# Interface mutations in a minibinder designed against SdhE

The target is SdhE from Acetobacteraceae, an assembly factor that helps attach FAD to succinate dehydrogenase. The binding site spans helices and adjoining loops, where charged side chains lie among exposed nonpolar ones.

Target sequence: MPPVTIPDEAPGDAETLPPRQRRMLFRALHRGTKECDLMLGGFVRRNIADFSGPELAELERILEMPDVDLTDWLSGRRPVPEEARGPLLDRIISAAGEPGSGMPDEIR

Starting minibinder, 82 residues: PPPGYDSPAARRYRREEAALRRRLDRVWLRYRRRRGGAASEAAFYALVSEDSEDPDLAEYWRLRQRLRALHREMKERLERER

This is the structural model for those sequences.
């Protein structure tokens, strides 16, 4: 039976991702605000292995957005402007509103 | 930052945030180069501290603090004006 080089047990970290995705995950997890690290970083960690090319392209745009805007949009404190909207950002916002996402309850 | 949604103050903070992130990236890339390209970004980040003897780690810490302060200032301004 030929071995598979990919870990088949609980992978614990970004080291199992291609280099591009590893860097994107790191950027999502270490933005500099706790709210953004939890909401954006947590979502990206759970999902980045399954992102399509278009989703990775949108993630790159999201990672360039200011934390002040992202935290307000993800917490629902301000509406997302039309030019910033996209399918991935919409998914992230929806996920941030769910219990167990790692979000502080007072943000909701 | 995308056009069509902001004030002059918001645009200024976005420019300043982008500049700080570029400086942080430059410091990280300089550190990685010194380590022959093999350094893990996660390991680098875990080593960042105010008191580091490594000037790149100490500079990264200072820039990160400036970024955090910038975010606090902008959040406070938005709360007051919204």
């Amino acid at each position: 039976m030929p071995p598979v080089t990919i870990p088949d047990e609980a992978p614990g970290d970004a080291e199992t991702l291609p280099p591009r995705q590893r860097r994107m995950l790191f950027r999502a997890l270490h933005r500099g605000t706790k709210e953004c690290d939890l909401m954006l970083g947590g979502f990206v960690r759970r999902n980045i292995a399954d992102f399509s090319g278009p989703e990775l392209a949108e993630l790159e745009r999201i990672l360039e957005m200011p934390d002040v805007d992202l935290t307000d949009w993800l917490s629902g404190r301000r509406p997302v402007p039309e030019e910033a909207r996209g399918p991935l950002l919409d998914r992230i916002i929806s996920a941030a509103g769910e219990p167990g996402s790692g979000m502080p309850d007072e943000i909701r | 930052p995308p056009p069509g949604y902001d004030s002059p103050a918001a645009r200024r903070y976005r420019r300043e945030e982008a500049a700080l992130r570029r400086r942080l990236d430059r410091v990280w890339l300089r550190y990685r180069r010194r380590r022959g390209g093999a350094a893990s970004e996660a390991a680098f980040y875990a080593l960042v501290s105010e008191d580091s003897e490594d000037p790149d780690l100490a500079e990264y810490w200072r820039l990160r603090q400036r970024l955090r302060a910038l975010h606090r200032e902008m959040k406070e301004r938005l709360e007051r004006e919204r």

In the starting complex, helix 1 of the binder lies against target Pro66, Asp67 and Asp69. Helix 2 covers target Phe26 and His30, and helix 3 meets target Thr33, Glu35, Asp67 and Val68.

All structures and outcomes are computed rather than measured, with each effect judged by comparing predicted interfaces. Every variant is built on and compared with the best design so far, called the reference, and all mutations are in the binder.

## 1. His71Asn

His71, in helix 3, rests against target Thr33, Asp67 and Val68. With asparagine here, predicted affinity increases. The binder shifts, Asn71 only grazes Asp67 and Val68, and binder Tyr13 settles on target Pro66. Binder Arg21 loses its salt bridge to Asp67 and approaches target Arg27. The smaller side chain may let the binder seat more favorably. His71Asn is carried forward.

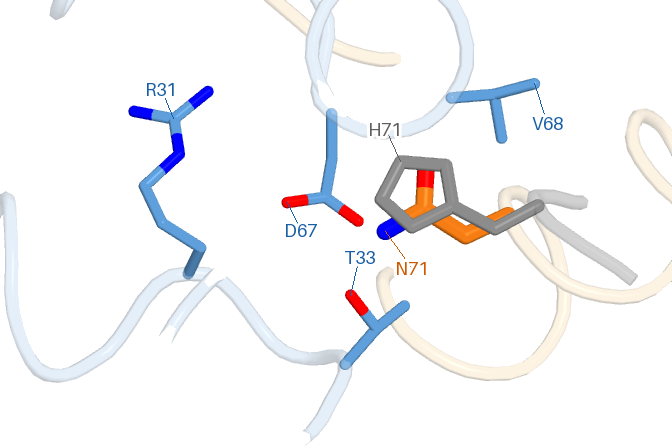
His71Asn, with the old side chain in gray, the new one in orange, and target Arg31, Thr33, Asp67 and Val68 in blue. Each close-up shows one of several predicted models, with close polar atoms joined by dashes; a bond that most other predictions lack is treated as absent in the text.

## 2. Leu29Phe

Leu29, in helix 1, makes only glancing contact with target Arg23. The variant is expected to be a much stronger binder. Phe29 lies against Arg23, probably because a broad aromatic face suits the long chain and flat guanidinium group of arginine. Elsewhere, binder Pro2 gains contact with target Pro79, while binder Tyr5 leaves target Asp69. This variant becomes the reference.

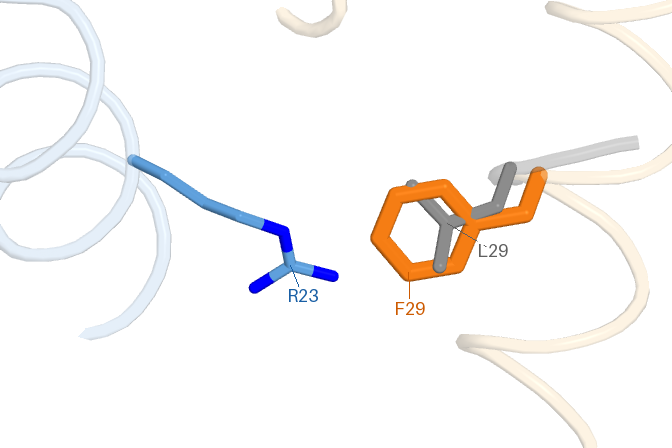
Leu29Phe beside target Arg23.

## 3. Arg21Gln

Arg21, in helix 1, hydrogen-bonds to the backbone of target Glu64 but sits near the positive charges of target Arg27 and Arg31. Glutamine is predicted to destabilize the complex severely. No reliable placement of the binder emerges, so new contacts cannot be assigned. Arginine's reach and charge may be worth more than any relief from repulsion, and Arg21 stays.

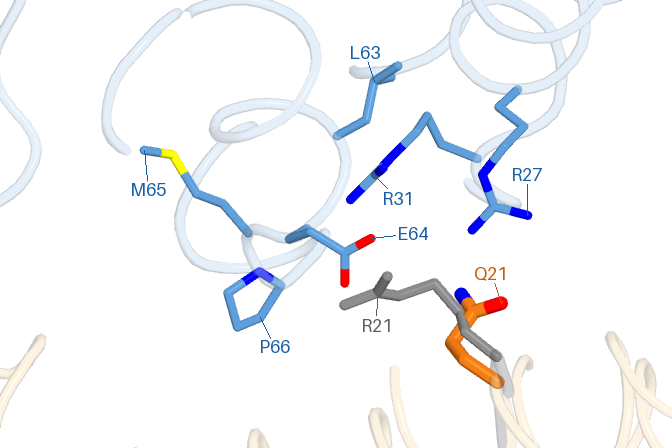
Arg21Gln, overlaid on the reference pose, with target Arg27, Arg31 and Glu64.

## 4. Arg21Gln + Asp25Asn

Both mutations remove a charge from helix 1, where Arg21 bonds to the backbone of target Glu64 and Asp25 forms a salt bridge with target Arg23. The pair comes out far behind in the prediction and is dropped. The binding geometry is again uncertain. Asp25Asn does not rescue Arg21Gln, although its own effect cannot be separated.

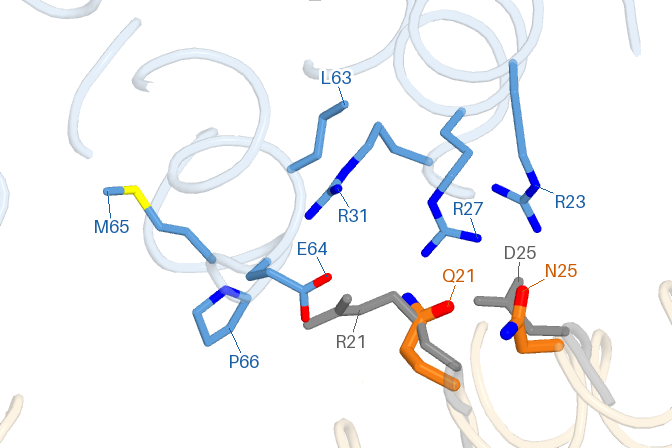
Arg21Gln + Asp25Asn, overlaid on the reference pose, with target Arg23, Arg27, Arg31 and Glu64.

## 5. Met74Glu + Lys75Arg

In helix 3, Met74 contacts target Val68, and Lys75 lies near the like-charged target Arg77. Together, the mutations are predicted to stabilize the complex. Glu74 keeps the Val68 contact, and Arg75, though still near Arg77, forms a salt bridge with target Asp72. That pairing is a plausible source of the gain, but neither mutation is tested alone. Both enter the reference.

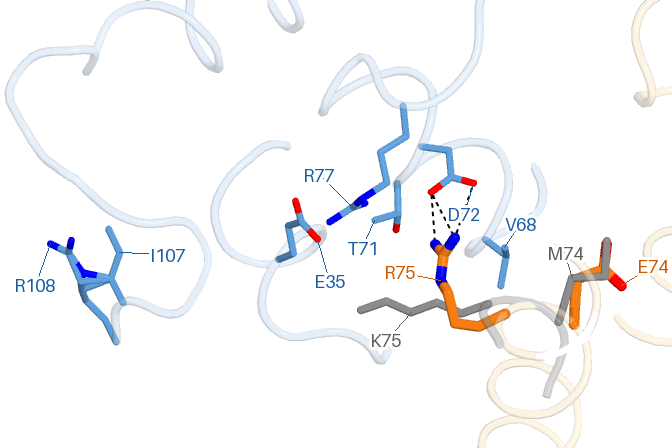
Met74Glu + Lys75Arg with target Glu35, Val68, Asp72 and Arg77.

## 6. Trp28Tyr

Trp28, in helix 1, only brushes target Arg23. Predicted affinity decreases with tyrosine. Tyr28 reaches target Phe26, but binder Glu41 loses a salt bridge to Arg23, and binder Arg21 trades its hydrogen bond and salt bridge with target Glu64 for a pairing with target Asp67. These losses appear to outweigh the new contacts, and Trp28 is retained.

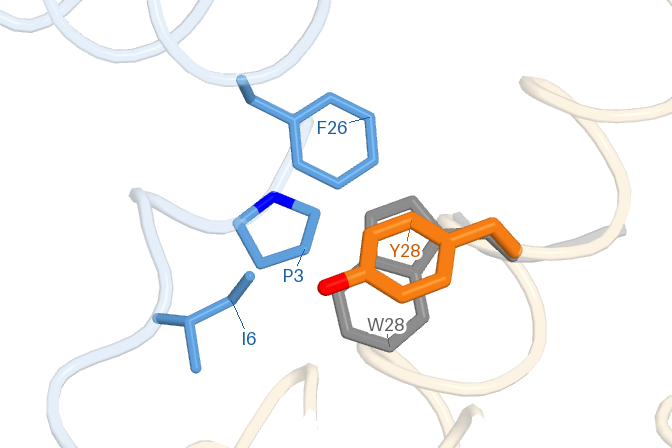
Trp28Tyr, with the reference binder overlaid on the new pose, near target Pro3, Ile6 and Phe26.

## 7. Arg21Pro

In the current reference, Arg21 lies along target Glu64, pairing with its carboxylate and bonding to its backbone. The proline variant is expected to be a much weaker binder and is set aside. Pro21 makes no lasting contact with the target. Losing the Glu64 interactions probably accounts for this, and proline, which lacks a backbone NH, may also distort helix 1.

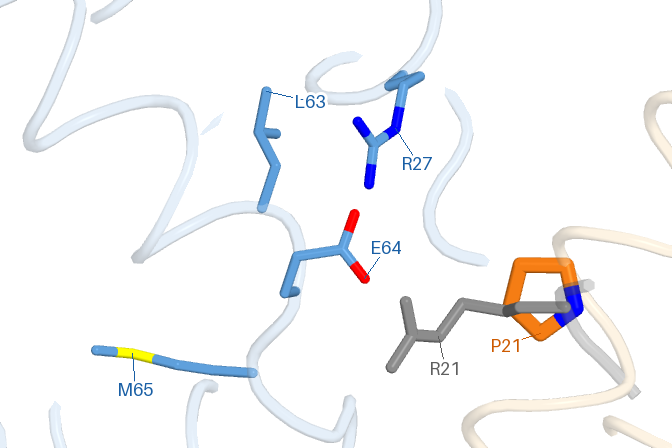
Arg21Pro with target Arg27, Leu63, Glu64 and Met65.

## 8. Ala18Ile

Ala18, in helix 1, has no consistent partner on the target. Isoleucine leaves predicted affinity about the same. It skims target Glu64 and Pro66, while binder Arg21 gains a hydrogen bond to the backbone of target Met65 and loses its salt bridge to Glu64. The gains and the loss may cancel. The reference keeps Ala18.

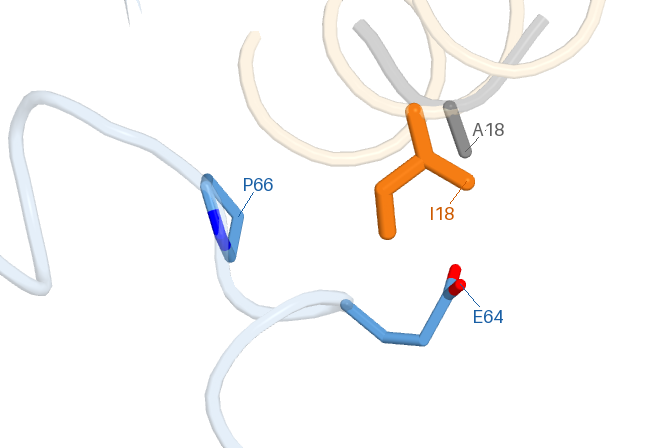
Ala18Ile beside target Glu64 and Pro66.

## 9. Asn71Trp

Asn71 now hydrogen-bonds to target Asp67 and rests against target Val68. With tryptophan, predicted affinity decreases sharply, and the binder has no well-defined position on the target. The bulky indole probably does not fit here, which would agree with the preference for asparagine over the larger histidine. Asn71 remains.

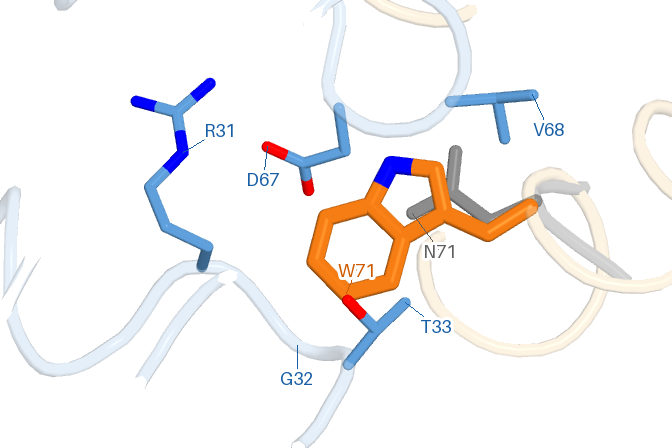
Asn71Trp, overlaid on the reference pose, with target Arg31, Thr33, Asp67 and Val68.

## 10. Ala18Ile + Arg21Gln

These positions lie about a turn apart in helix 1, with Ala18 making no regular target contact and Arg21 engaging target Glu64. The combination is predicted to destabilize the complex greatly. Ile18 scarcely reaches Glu64, and Gln21 bonds instead to the backbone of target Arg31. The single variants point to Arg21Gln as the cause, suggesting that this hydrogen bond cannot replace arginine's hold on Glu64. Neither mutation is kept.

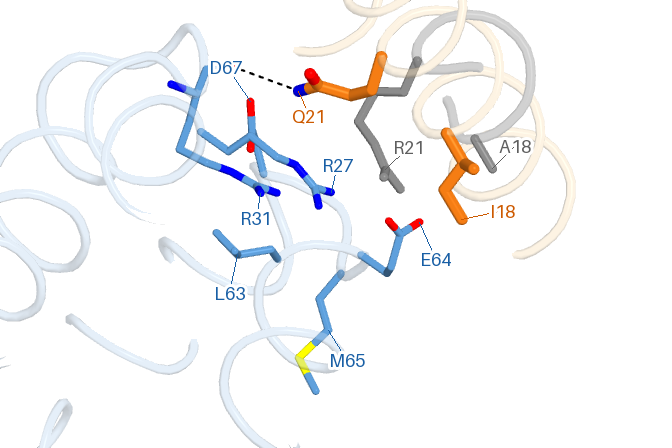
Ala18Ile + Arg21Gln with target Arg27, Arg31, Glu64 and Asp67.

## 11. Glu41Asp

Glu41, in helix 2, forms a salt bridge with target Arg23 and leans on target Phe26. Aspartate comes out far behind in the prediction. Asp41 still touches Phe26 but no longer pairs with Arg23, presumably because it is one methylene shorter. Binder Asp25 gains a salt bridge to target Arg27, while binder Arg32 approaches target Arg22, a possible source of repulsion. Glu41 stays.

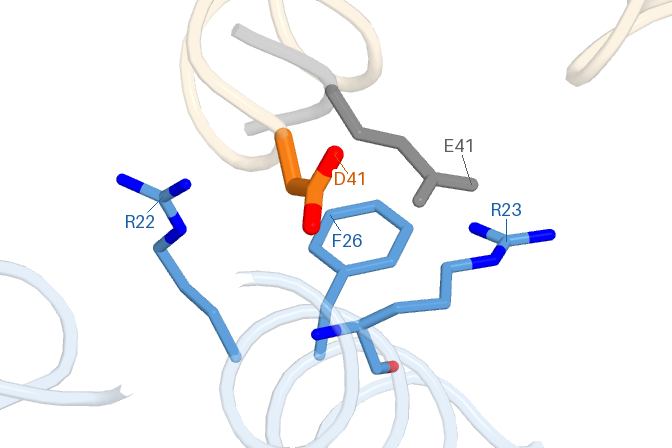
Glu41Asp with target Arg22, Arg23 and Phe26.

## 12. Arg82Gln

Arg82, the binder's C-terminal residue, sits near the positive charge of target Arg77. The variant comes out roughly level in the prediction and is not adopted. The binder repositions, and Gln82 finds no lasting partner. Repulsion at this probably mobile chain end seems to cost little.

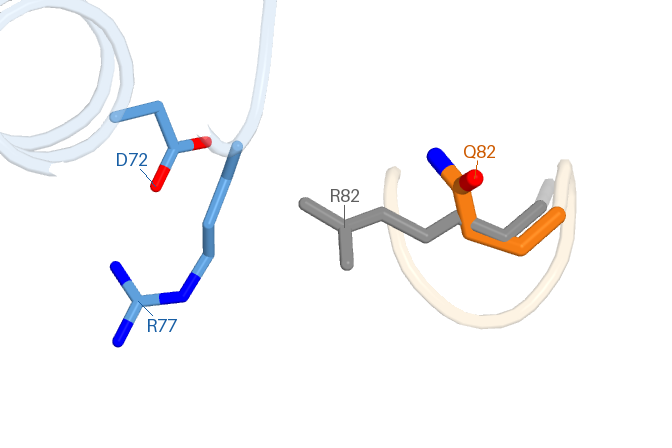
Arg82Gln near target Asp72 and Arg77.

## 13. Arg14Gln

Arg14, in helix 1, lies against target Pro66. Predicted affinity is essentially unchanged by glutamine. Although the binder moves, Gln14 preserves the Pro66 contact, which suggests that this packing needs no positive charge. The reference is unchanged.

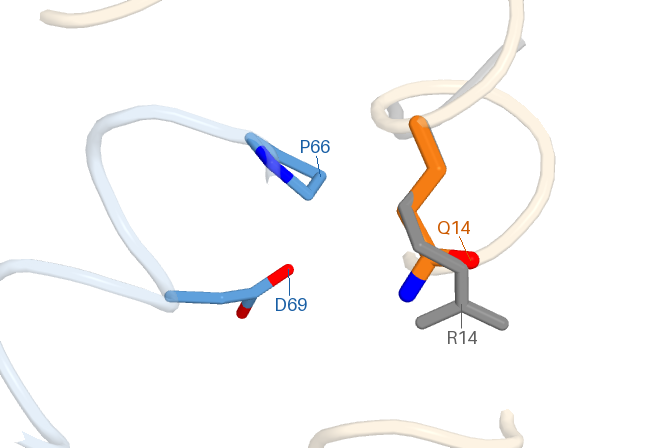
Arg14Gln with target Pro66 and Asp69.

## 14. Glu41Asp + Ala43Pro

In helix 2, Glu41 engages target Arg23 and Phe26, whereas Ala43 has no persistent target contact. This variant is expected to be a far weaker binder and is discarded. In a shifted pose, Asp41 keeps Phe26 and Pro43 gains no partner. Binder residues 25 and 41 lose their salt bridges to Arg23, and binder Leu78 leaves target Arg78. New contacts from binder Asp25 to target Arg27 and from binder Trp28 to Phe26 apparently do not compensate. Glu41Asp alone causes a large predicted loss, so any added cost of proline is unresolved.

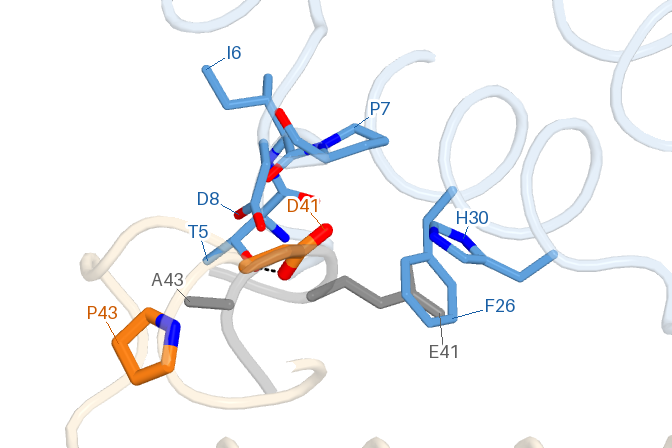
Glu41Asp + Ala43Pro, with the reference binder overlaid on the new pose, near target Ile6, Phe26 and His30.

## 15. Tyr45Trp

Tyr45, in helix 2, sits against target Phe26 and His30. Tryptophan is predicted to destabilize the complex. Trp45 keeps His30 but exchanges Phe26 for target Pro3, and the binder shifts. Binder Trp28 now meets Phe26, binder Asp25 turns from target Arg23 to Arg27, and binder Glu41 also loses Arg23. The larger ring may push the binder out of register with that arginine. Tyr45 is retained.

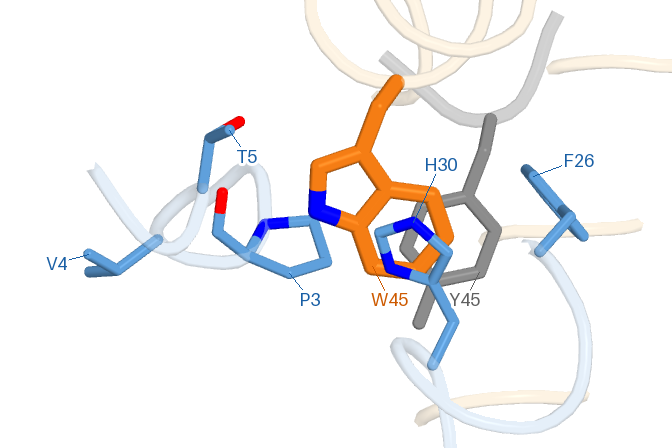
Tyr45Trp with target Pro3, Val4, Phe26 and His30.

## 16. Arg14Glu + Arg82Lys

Arg14 contacts target Pro66, and Arg82 lies near target Arg77. Predicted affinity decreases steeply, and no dependable binding geometry is found. Both positions tolerate glutamine and Arg82Lys conserves charge, so the likelier cause is the new negative charge at position 14, near the acidic stretch around target Asp69. Neither mutation is isolated, however, and neither is carried forward.

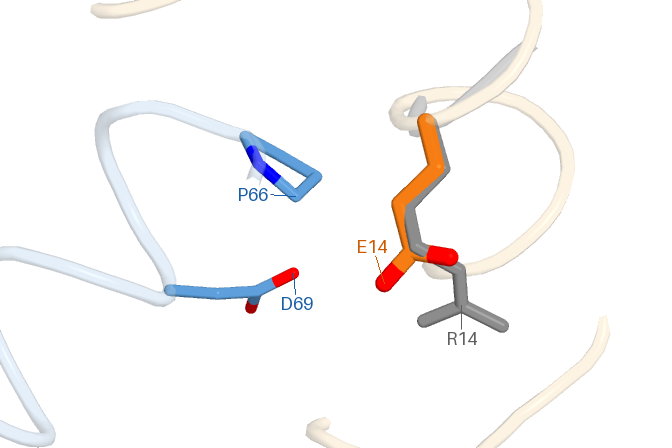
Arg14Glu, overlaid on the reference pose, with target Pro66 and Asp69.

## 17. Leu78Met

Leu78, in helix 3, rests on target Arg78. The methionine variant comes out behind in the prediction. Met78 touches the same residue, so the contacts do not explain the difference, although a more flexible side chain may cost more to hold in place. Leu78 stays.

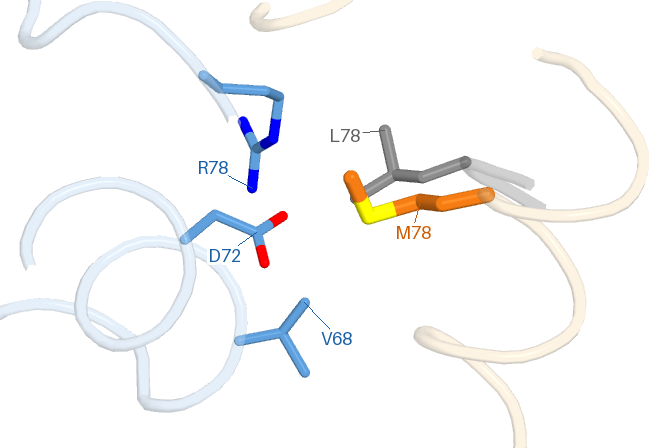
Leu78Met with target Val68, Asp72 and Arg78.

## 18. Ala43Gly

Ala43, in helix 2, does not steadily engage the target. With glycine, the design is expected to bind about as well as the reference. Gly43 likewise has no regular partner, suggesting that the methyl group adds little to the interface. The mutation is not adopted.

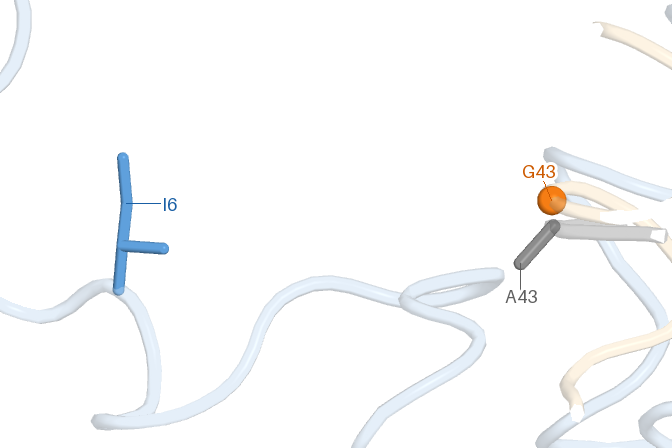
Ala43Gly near target Ile6.

## The best design and the preferences of the site

The best design is variant 5, which carries Leu29Phe + His71Asn + Met74Glu + Lys75Arg. It is expected to be a much stronger binder than the starting design, and its interface is predicted with confidence.

Final sequence: PPPGYDSPAARRYRREEAALRRRLDRVWFRYRRRRGGAASEAAFYALVSEDSEDPDLAEYWRLRQRLRALNREERERLERER

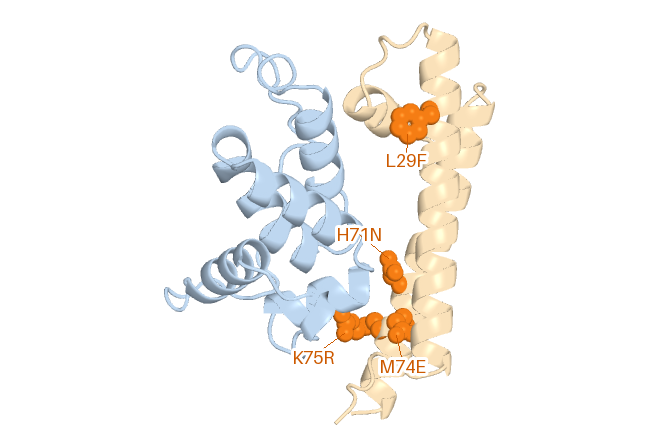
The final complex, with the target in pale blue, the binder in pale orange and the side chains that differ from the start as orange spheres.

The predictions favor a binder that surrounds target Arg23 with an aromatic ring at position 29, a glutamate at 41 and an aspartate at 25, although the aspartate is not tested alone. Beside them, tyrosine at 45 covers target Phe26 and His30, and tryptophan is preferred to tyrosine at 28. Binder position 21 favors arginine, which engages target Glu64 despite the positive charge nearby.

Along helix 3, the predictions favor a compact, polar asparagine at 71 against target Asp67 and Val68, and leucine over methionine at 78 against target Arg78. Glutamate at 74 and arginine at 75 are favored as a pair, with the arginine reaching target Asp72. The binder tolerates glutamine at 14 or 82, isoleucine at 18 and glycine at 43.

The predictions argue against glutamine or proline at 21, a shorter acid at 41, tryptophan at 45 or 71 and, less certainly, a negative charge at 14. Across these variants, new contacts bring no predicted benefit when they come at the expense of the salt bridges to target Arg23 or Glu64.